# Side-chain substitutions in a minibinder for Helicobacter ribosomal RNA small subunit methyltransferase G

Target methyltransferase: MLPEVCYKHFTIFGDELLKWNKIHNLTGASSIESVMENIFDSLYPLRFIDDFTSCMDIGSGGGFPAIPLAIAKPQSHFILIEPRNKRSCFLQNIIIQLELNNVQVRPIRIQDVPIAEVNNLDLITSRALMDAKELISLSRKFLKSEGYFLLYKGTRFRQETPSMSIEECFTRENRIYYYKHSRDL

Starting binder: MKRSKTKIYKVPVQKPNGEKRIVKLKLRSLKDIHIAQFVKMAKKKLKEKGYKATNTDLFQAYMKHYFGSDPEDEYSDDDDVDAEMEVIEVN

The two are predicted to dock like this:
């Protein structure tokens, strides 16, 4: 069950994203309804994934899925990888405004993340458009052997990964949540 | 065999006289409704009863159904319905 305060934080996050998006075009979302859909989409996997204490989010963008997840899981630690300056600045503003002590933003590319500083993670998330195999190849080294990927994909994911296991894919409408154990790679 | 599910959402609302109360929104549908569609339907149905609810309260009610305490889901023996919402007033 989510803490009551997190519902207020979702609203603040959404309002700030819309304000920044008018000026900086951070995401495609242009309405509060669209932002709320993205927040719900971000949180939906909490219904079926294992608990985790450490997470890296790759290509965090305007904060999806990482900011909603971090609000919902204040006892889990999140590292957000977002190389685009305006996006990372927005994320840092949200972290300060919501006092998210469990989140840090790295304004670097995934290729530039030092293994000495980031490793032994429980979970790697991404909603970035990068191909799933490429993302896994670049980042599995940061993951525990017992860790998981959680990738937020669209319907074209089947074409990209024809050998995917049905048991690893959770679906809701046009969204595929690909929940892949590191050892099965 | 697919069945409609009935979901109950507890929503703070304001009466025309400014008085606040909580009502239940009863939603029957074959598929889960996206939050944006839920808000649109809820505002329409509440307005028909003279109630107002903010986007914030509706978003929170929706989220609490999925991530709060145990959800109140029921399966219906009725035939297919795309989506149907009803306001249930409780004292």
């Amino acid at each position: 069950m989510l803490p009551e305060v997190c519902y207020k934080h979702f609203t603040i996050f959404g309002d700030e994203l819309l304000k920044w998006n008018k000026i900086h075009n951070l995401t495609g979302a242009s309405s509060i309804e669209s932002v709320m859909e993205n927040i719900f989409d971000s949180l939906y996997p909490l219904r079926f994934i294992d608990d985790f204490t450490s997470c890296m989010d790759i290509g965090s963008g305007g904060g999806f899925p990482a900011i909603p997840l971090a609000i919902a899981k204040p006892q889990s630690h999140f590292i957000l990888i977002e190389p685009r300056n305006k996006r990372s600045c927005f994320l840092q503003n949200i972290i300060i405004q919501l006092e998210l002590n469990n989140v840090q933003v790295r304004p670097i590319r995934i290729q530039d993340v030092p293994i000495a500083e980031v490793n032994n993670l429980d979970l790697i998330t991404s909603r970035a458009l990068m191909d799933a195999k490429e993302l896994i190849s670049l980042s599995r080294k940061f993951l525990k052997s017992e860790g998981y990927f959680l990738l937020y994909k669209g319907t074209r994911f089947r074409q990209e990964t024809p050998s995917m296991s049905i048991e690893e894919c959770f679906t809701r409408e046009n969204r595929i949540y690909y929940y892949k154990h590191s050892r099965d790679l | 065999m697919k069945r409609s599910k009935t979901k109950i959402y507890k929503v703070p609302v304001q009466k025309p006289n400014g008085e606040k109360r909580i009502v239940k929104l009863k939603l029957r549908s074959l598929k889960d409704i996206h939050i944006a569609q839920f808000v649109k339907m809820a505002k329409k149905k509440l307005k028909e009863k003279g109630y107002k609810a903010t986007n914030t309260d509706l978003f929170q009610a929706y989220m609490k159904h999925y991530f709060g305490s145990d959800p109140e889901d029921e399966y219906s023996d009725d035939d297919d319905v795309d989506a149907e919402m009803e306001v249930i007033e409780v004292n």

Every structure and outcome here is a computed prediction, with no assay behind it.

## The binder's second helix and its neighbours

Carrying leucine in place of Gln60 and alanine in place of Tyr66, the binder is predicted to bind better than the starting design. Leu60 still rests against target Tyr7, and Ala66 keeps both the contact with target Phe40 and the backbone hydrogen bond to target Arg47. Leucine may suit an aromatic neighbour better than glutamine does, but neither substitution is tested alone. This mutant becomes the parent, the best design so far and the basis for comparison.

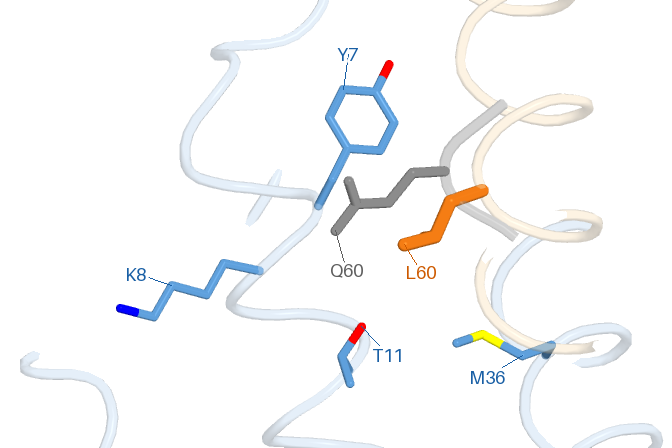
Leucine in place of Gln60 near target Tyr7 and Met36, with the old side chain gray, the new one orange and target residues blue. In every panel, a dashed line is a polar contact in that particular model; the text goes by what most predictions agree on, which may be fewer bonds.

With threonine in place of His34 and leucine in place of Met63, the modelled interface is weaker. Loop position 34 keeps target Glu173 but loses Glu37, while position 63 trades target Met36 and Ile39 for Tyr7. Either loss could matter.

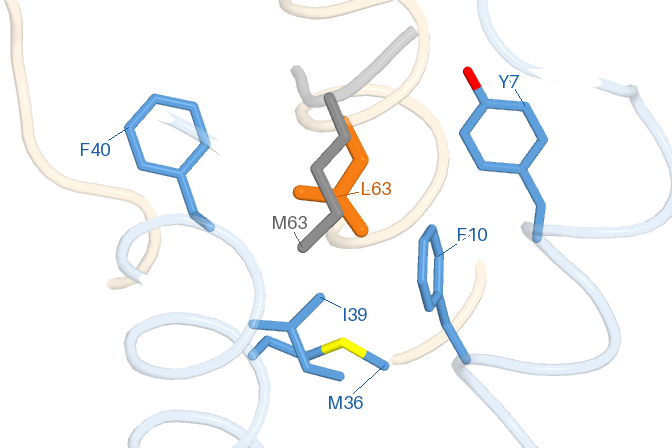
Leucine in place of Met63, among target Tyr7, Met36, Ile39 and Phe40.

Next is valine in place of Lys64, predicted to reduce binding sharply. The lysine forms a salt bridge with target Glu4 and lies against target Tyr7. The mutant cannot be placed reliably, but a short, uncharged valine could not preserve that bridge.

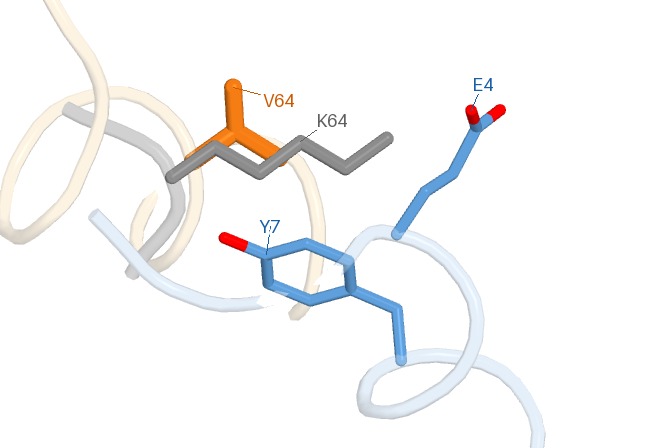
Valine in place of Lys64, beside target Glu4 and Tyr7.

Lysine in place of Asn55, together with isoleucine in place of Phe67, is expected to weaken the interaction. In the parent, Asn55 hydrogen-bonds to target Glu33, and Phe67 nestles among target Leu2, Phe40, Leu43, Tyr44 and Arg47. The mutant's contacts are uncertain, and the two effects cannot be separated.

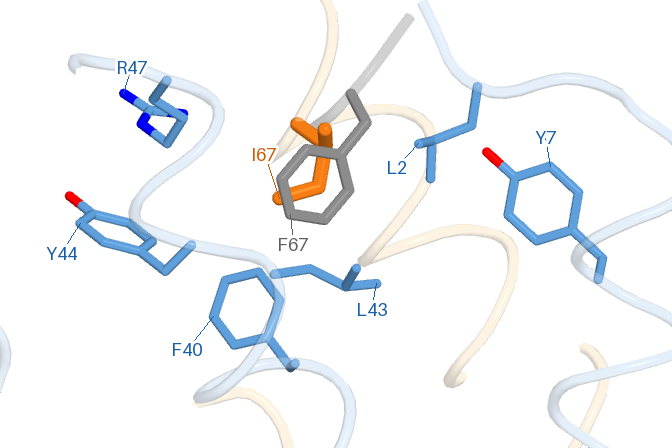
Isoleucine in place of Phe67, among target Leu2, Phe40, Leu43, Tyr44 and Arg47.

## Around target Glu33 and Glu37

With lysine in place of Ile35, the binder is predicted to bind worse than the parent. Ile35, in the binder's first helix, touches target Glu37 and Phe40. No dependable pose emerges for the lysine, though its charge may be a poor exchange for nonpolar contact with the ring.

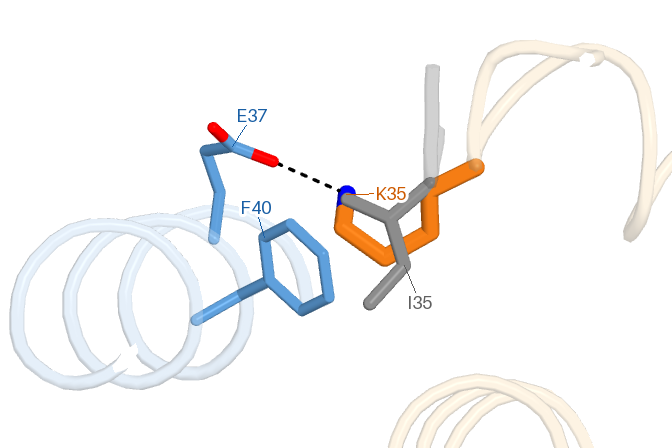
Lysine in place of Ile35, near target Glu37 and Phe40.

For the mutant with serine in place of Asn55, computed binding improves. Serine keeps the hydrogen bond to target Glu33 and also fits against that residue, while binder Leu60 gains contact with target Met36. The shorter side chain may let the helices sit more snugly. This mutant is the new parent.

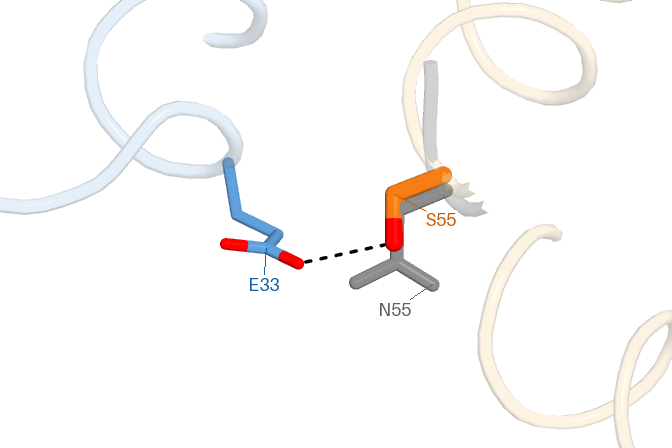
Serine in place of Asn55, beside target Glu33.

Now take tryptophan in place of both Phe59 and Lys64: the prediction is much weaker binding. The parent's Phe59 lies across target Glu33, Met36 and Glu37. Crowding there, or loss of the salt bridge to target Glu4, could be responsible, but the mutant's placement is too uncertain to tell.

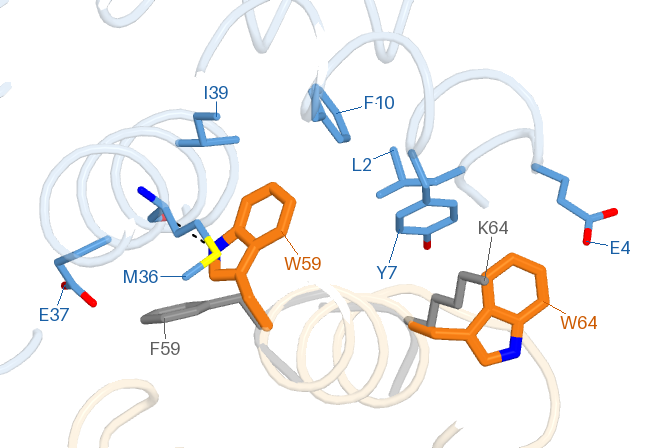
Tryptophan in place of Phe59 and Lys64, near target Glu4, Tyr7, Met36 and Glu37.

Asparagine in place of Phe59, paired with isoleucine in place of Leu60, greatly weakens the predicted interaction. Asn59 reaches only target Met36, and Ile60 only target Tyr7. Both substitutions shrink their footprint and bring in residues less inclined to form a helix, so both may contribute.

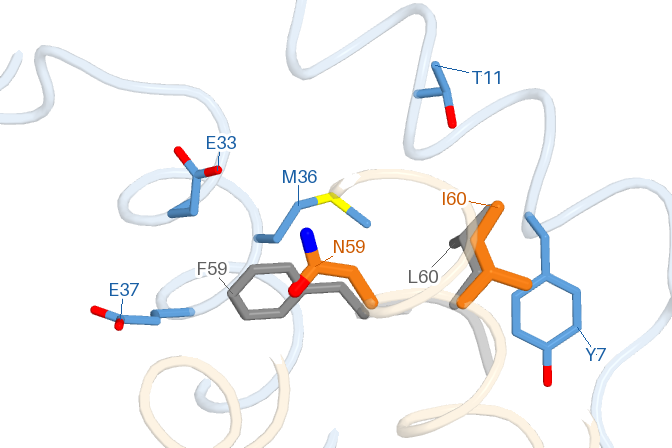
Asparagine in place of Phe59 and isoleucine in place of Leu60, near target Tyr7, Glu33, Met36 and Glu37.

## Around target Phe40 and Tyr7

Carrying only leucine in place of Met63, the binder is expected to bind worse than the parent. Position 63 keeps target Phe40 but shifts from target Met36 and Ile39 toward Tyr7 and Phe10. Binder Phe59 also loses target Glu33 and Glu37. Flexible, unbranched methionine probably fits this space in a way that branched leucine cannot.

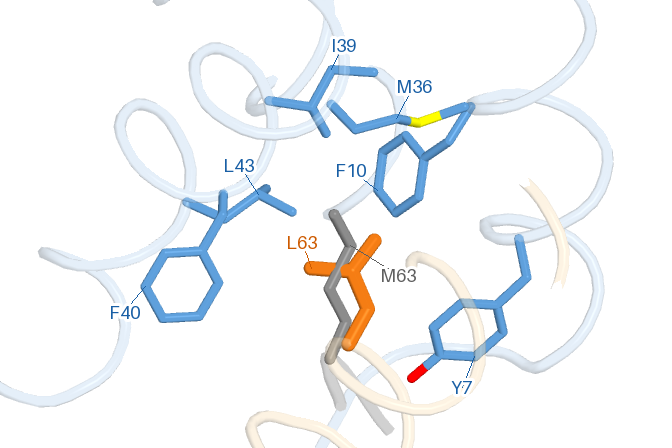
Leucine in place of Met63, among target Tyr7, Phe10, Met36, Ile39 and Phe40.

For the mutant with leucine in place of Phe67, the modelled interface is weaker. Leucine retains target Leu2, Phe40, Leu43 and Arg47 but no longer reaches Tyr44. Hydrophobicity alone seems insufficient here without the ring's size and shape.

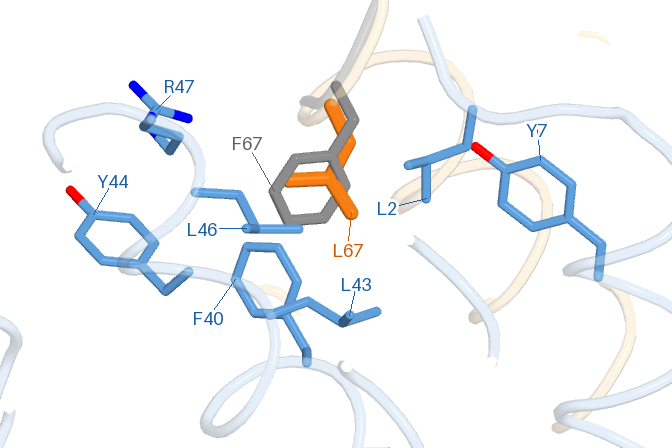
Leucine in place of Phe67, among target Leu2, Phe40, Leu43, Tyr44 and Arg47.

Consider lysine in place of Tyr62, for which predicted binding falls steeply. Tyrosine leans on target Phe40, whereas lysine finds no lasting partner, and binder Ser55, Phe59 and Leu60 each lose some packing. A charged side chain appears to be poor cover for this aromatic surface.

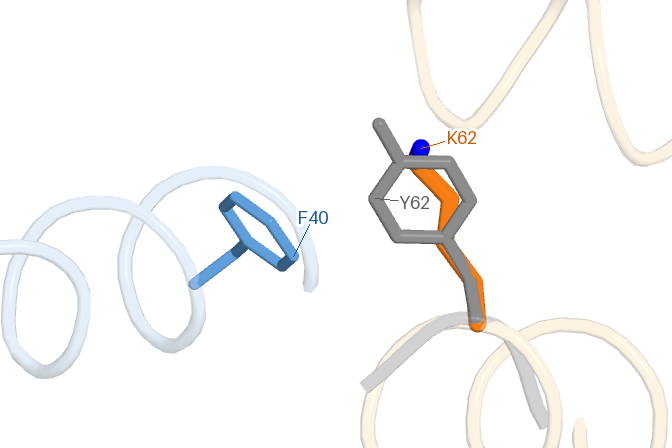
Lysine in place of Tyr62, beside target Phe40.

The effect of tyrosine in place of Lys64 is a weaker computed interaction. Contact with target Tyr7 survives, but the salt bridge to target Glu4 disappears, suggesting that the charge matters. The retained packing may explain why tyrosine costs less than valine does in the earlier parent.

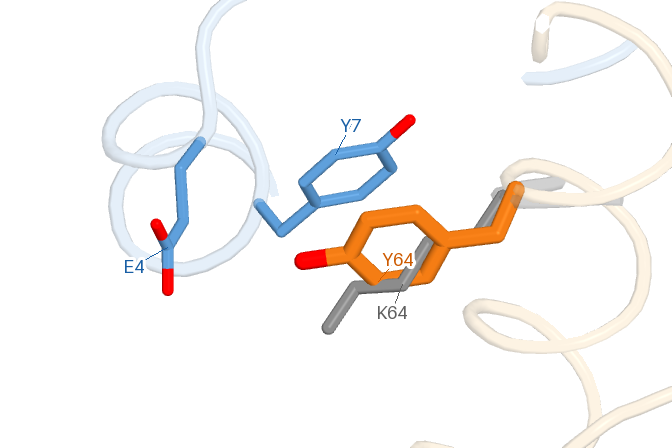
Tyrosine in place of Lys64, beside target Glu4 and Tyr7.

## The target's helical face and its loop at Glu173

With leucine in place of Phe59 and histidine in place of Tyr62, the binder is predicted to bind far worse than the parent. Leu59 loses target Glu37. His62 still touches target Phe40, but binder Met63 no longer does. The smaller side chains may loosen the central packing, though their separate shares are unknown.

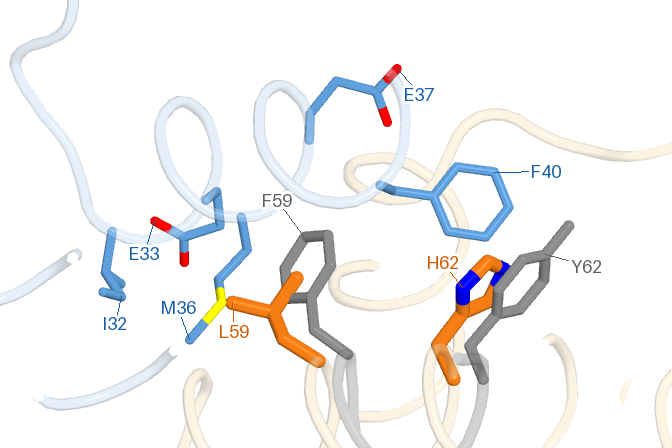
Leucine in place of Phe59 and histidine in place of Tyr62, near target Glu33, Met36, Glu37 and Phe40.

For the mutant with methionine in place of both Ile35 and Phe67, plus glutamine in place of Lys64, modelled binding is worse. Met35 adds contacts with target Met36 and Glu37. However, Gln64 lacks the salt bridge, Met67 loses target Leu2, and binder Ser55 lets go of target Glu33. The losses apparently outweigh any gain.

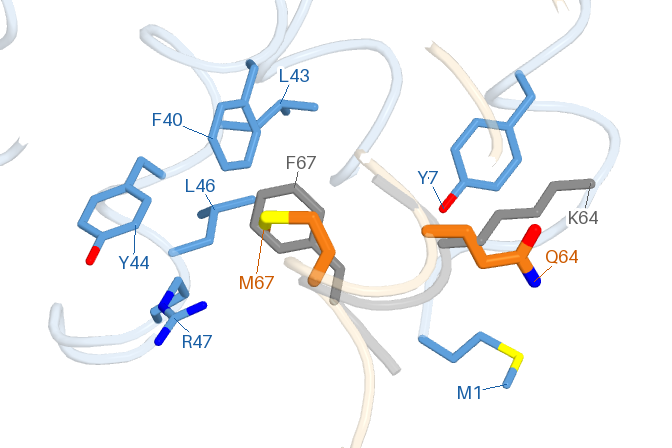
Methionine in place of Phe67 and glutamine in place of Lys64, near target Tyr7, Phe40, Leu43, Tyr44 and Arg47.

Next come threonine in place of His34, tyrosine in place of Phe59 and isoleucine in place of Tyr62, together predicted to enhance binding. Tyr59 preserves the ring's contacts and adds a hydrogen bond to target Glu37. Ile62 keeps target Phe40, and Thr34 keeps target Glu173, which gains a backbone hydrogen bond with binder Ile35. The new hydrogen bonds plausibly help, but the result belongs to the whole set, which passes into the new parent.

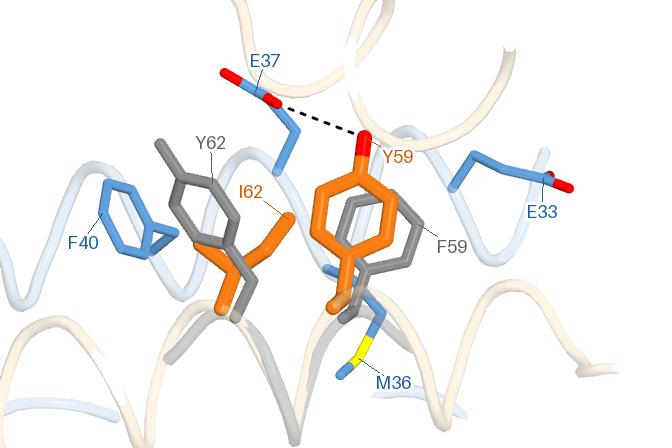
Tyrosine in place of Phe59 and isoleucine in place of Tyr62, near target Glu33, Met36, Glu37 and Phe40.

Restoring histidine in place of Thr34 leaves the predicted interaction about the same. Either residue touches target Glu173, so the preceding gain probably comes from binder position 59, position 62 or both. The parent keeps threonine.

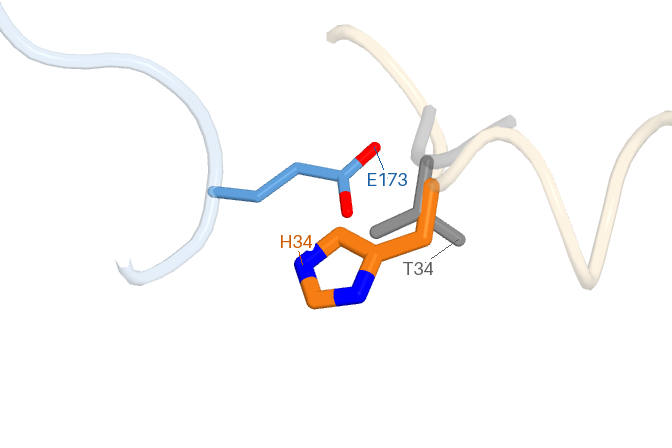
Histidine in place of Thr34, beside target Glu173.

Carrying alanine in place of both Ser55 and Phe67, plus tyrosine in place of Lys64, the binder is expected to bind far worse than the parent. Its pose is unresolved, but the substitutions remove the hydroxyl facing target Glu33, the charge facing target Glu4 and the ring beside target Leu43 and Tyr44. Any of these could contribute.

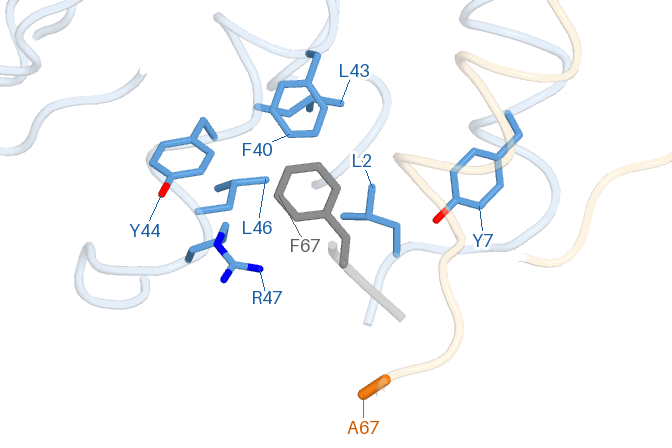
Alanine in place of Phe67, with the mutant overlaid on the parent's pose, among target Leu2, Phe40, Leu43, Tyr44 and Arg47.

## The whole interface

The best design carries Thr34, Ser55, Tyr59, Leu60, Ile62 and Ala66 as its substitutions. It is predicted to bind far better than the starting binder, and its interface is modelled with confidence.

Its sequence: MKRSKTKIYKVPVQKPNGEKRIVKLKLRSLKDITIAQFVKMAKKKLKEKGYKATSTDLYLAIMKHAFGSDPEDEYSDDDDVDAEMEVIEVN

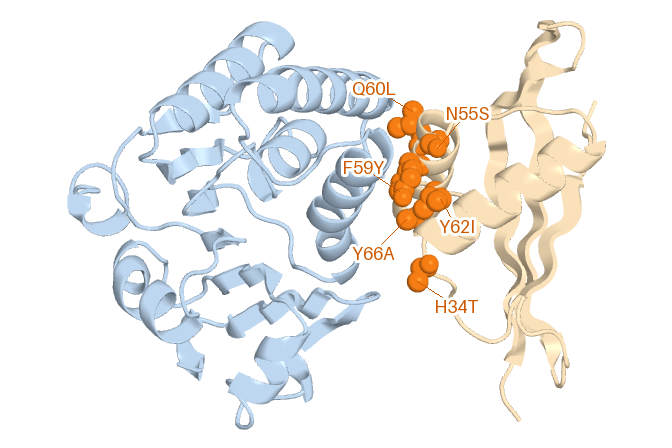
The final complex, with the target pale blue, the binder pale orange and side chains that differ from the start as orange spheres.

The predictions favor a binder helix that covers the target's nonpolar surface around Tyr7, Met36 and Phe40. On the binder, that means phenylalanine at 67 and methionine at 63, with leucine falling short at both. Position 59 does best with a phenylalanine or tyrosine ring, and 62 with tyrosine or isoleucine. Ile35 adds cover for target Phe40, while Leu60 and Ala66 are supported only as a pair.

Around this core, the predictions favor partners for the target's glutamates: binder Lys64 for Glu4, a small Ser55 for Glu33 and possibly the Tyr59 hydroxyl for Glu37. Binder position 34 accepts threonine or histidine. The predictions argue against lysine at 35 or 62 and against giving up the positive charge at 64. Tryptophan, asparagine and leucine at 59 also look unfavorable, although each appears only alongside another substitution.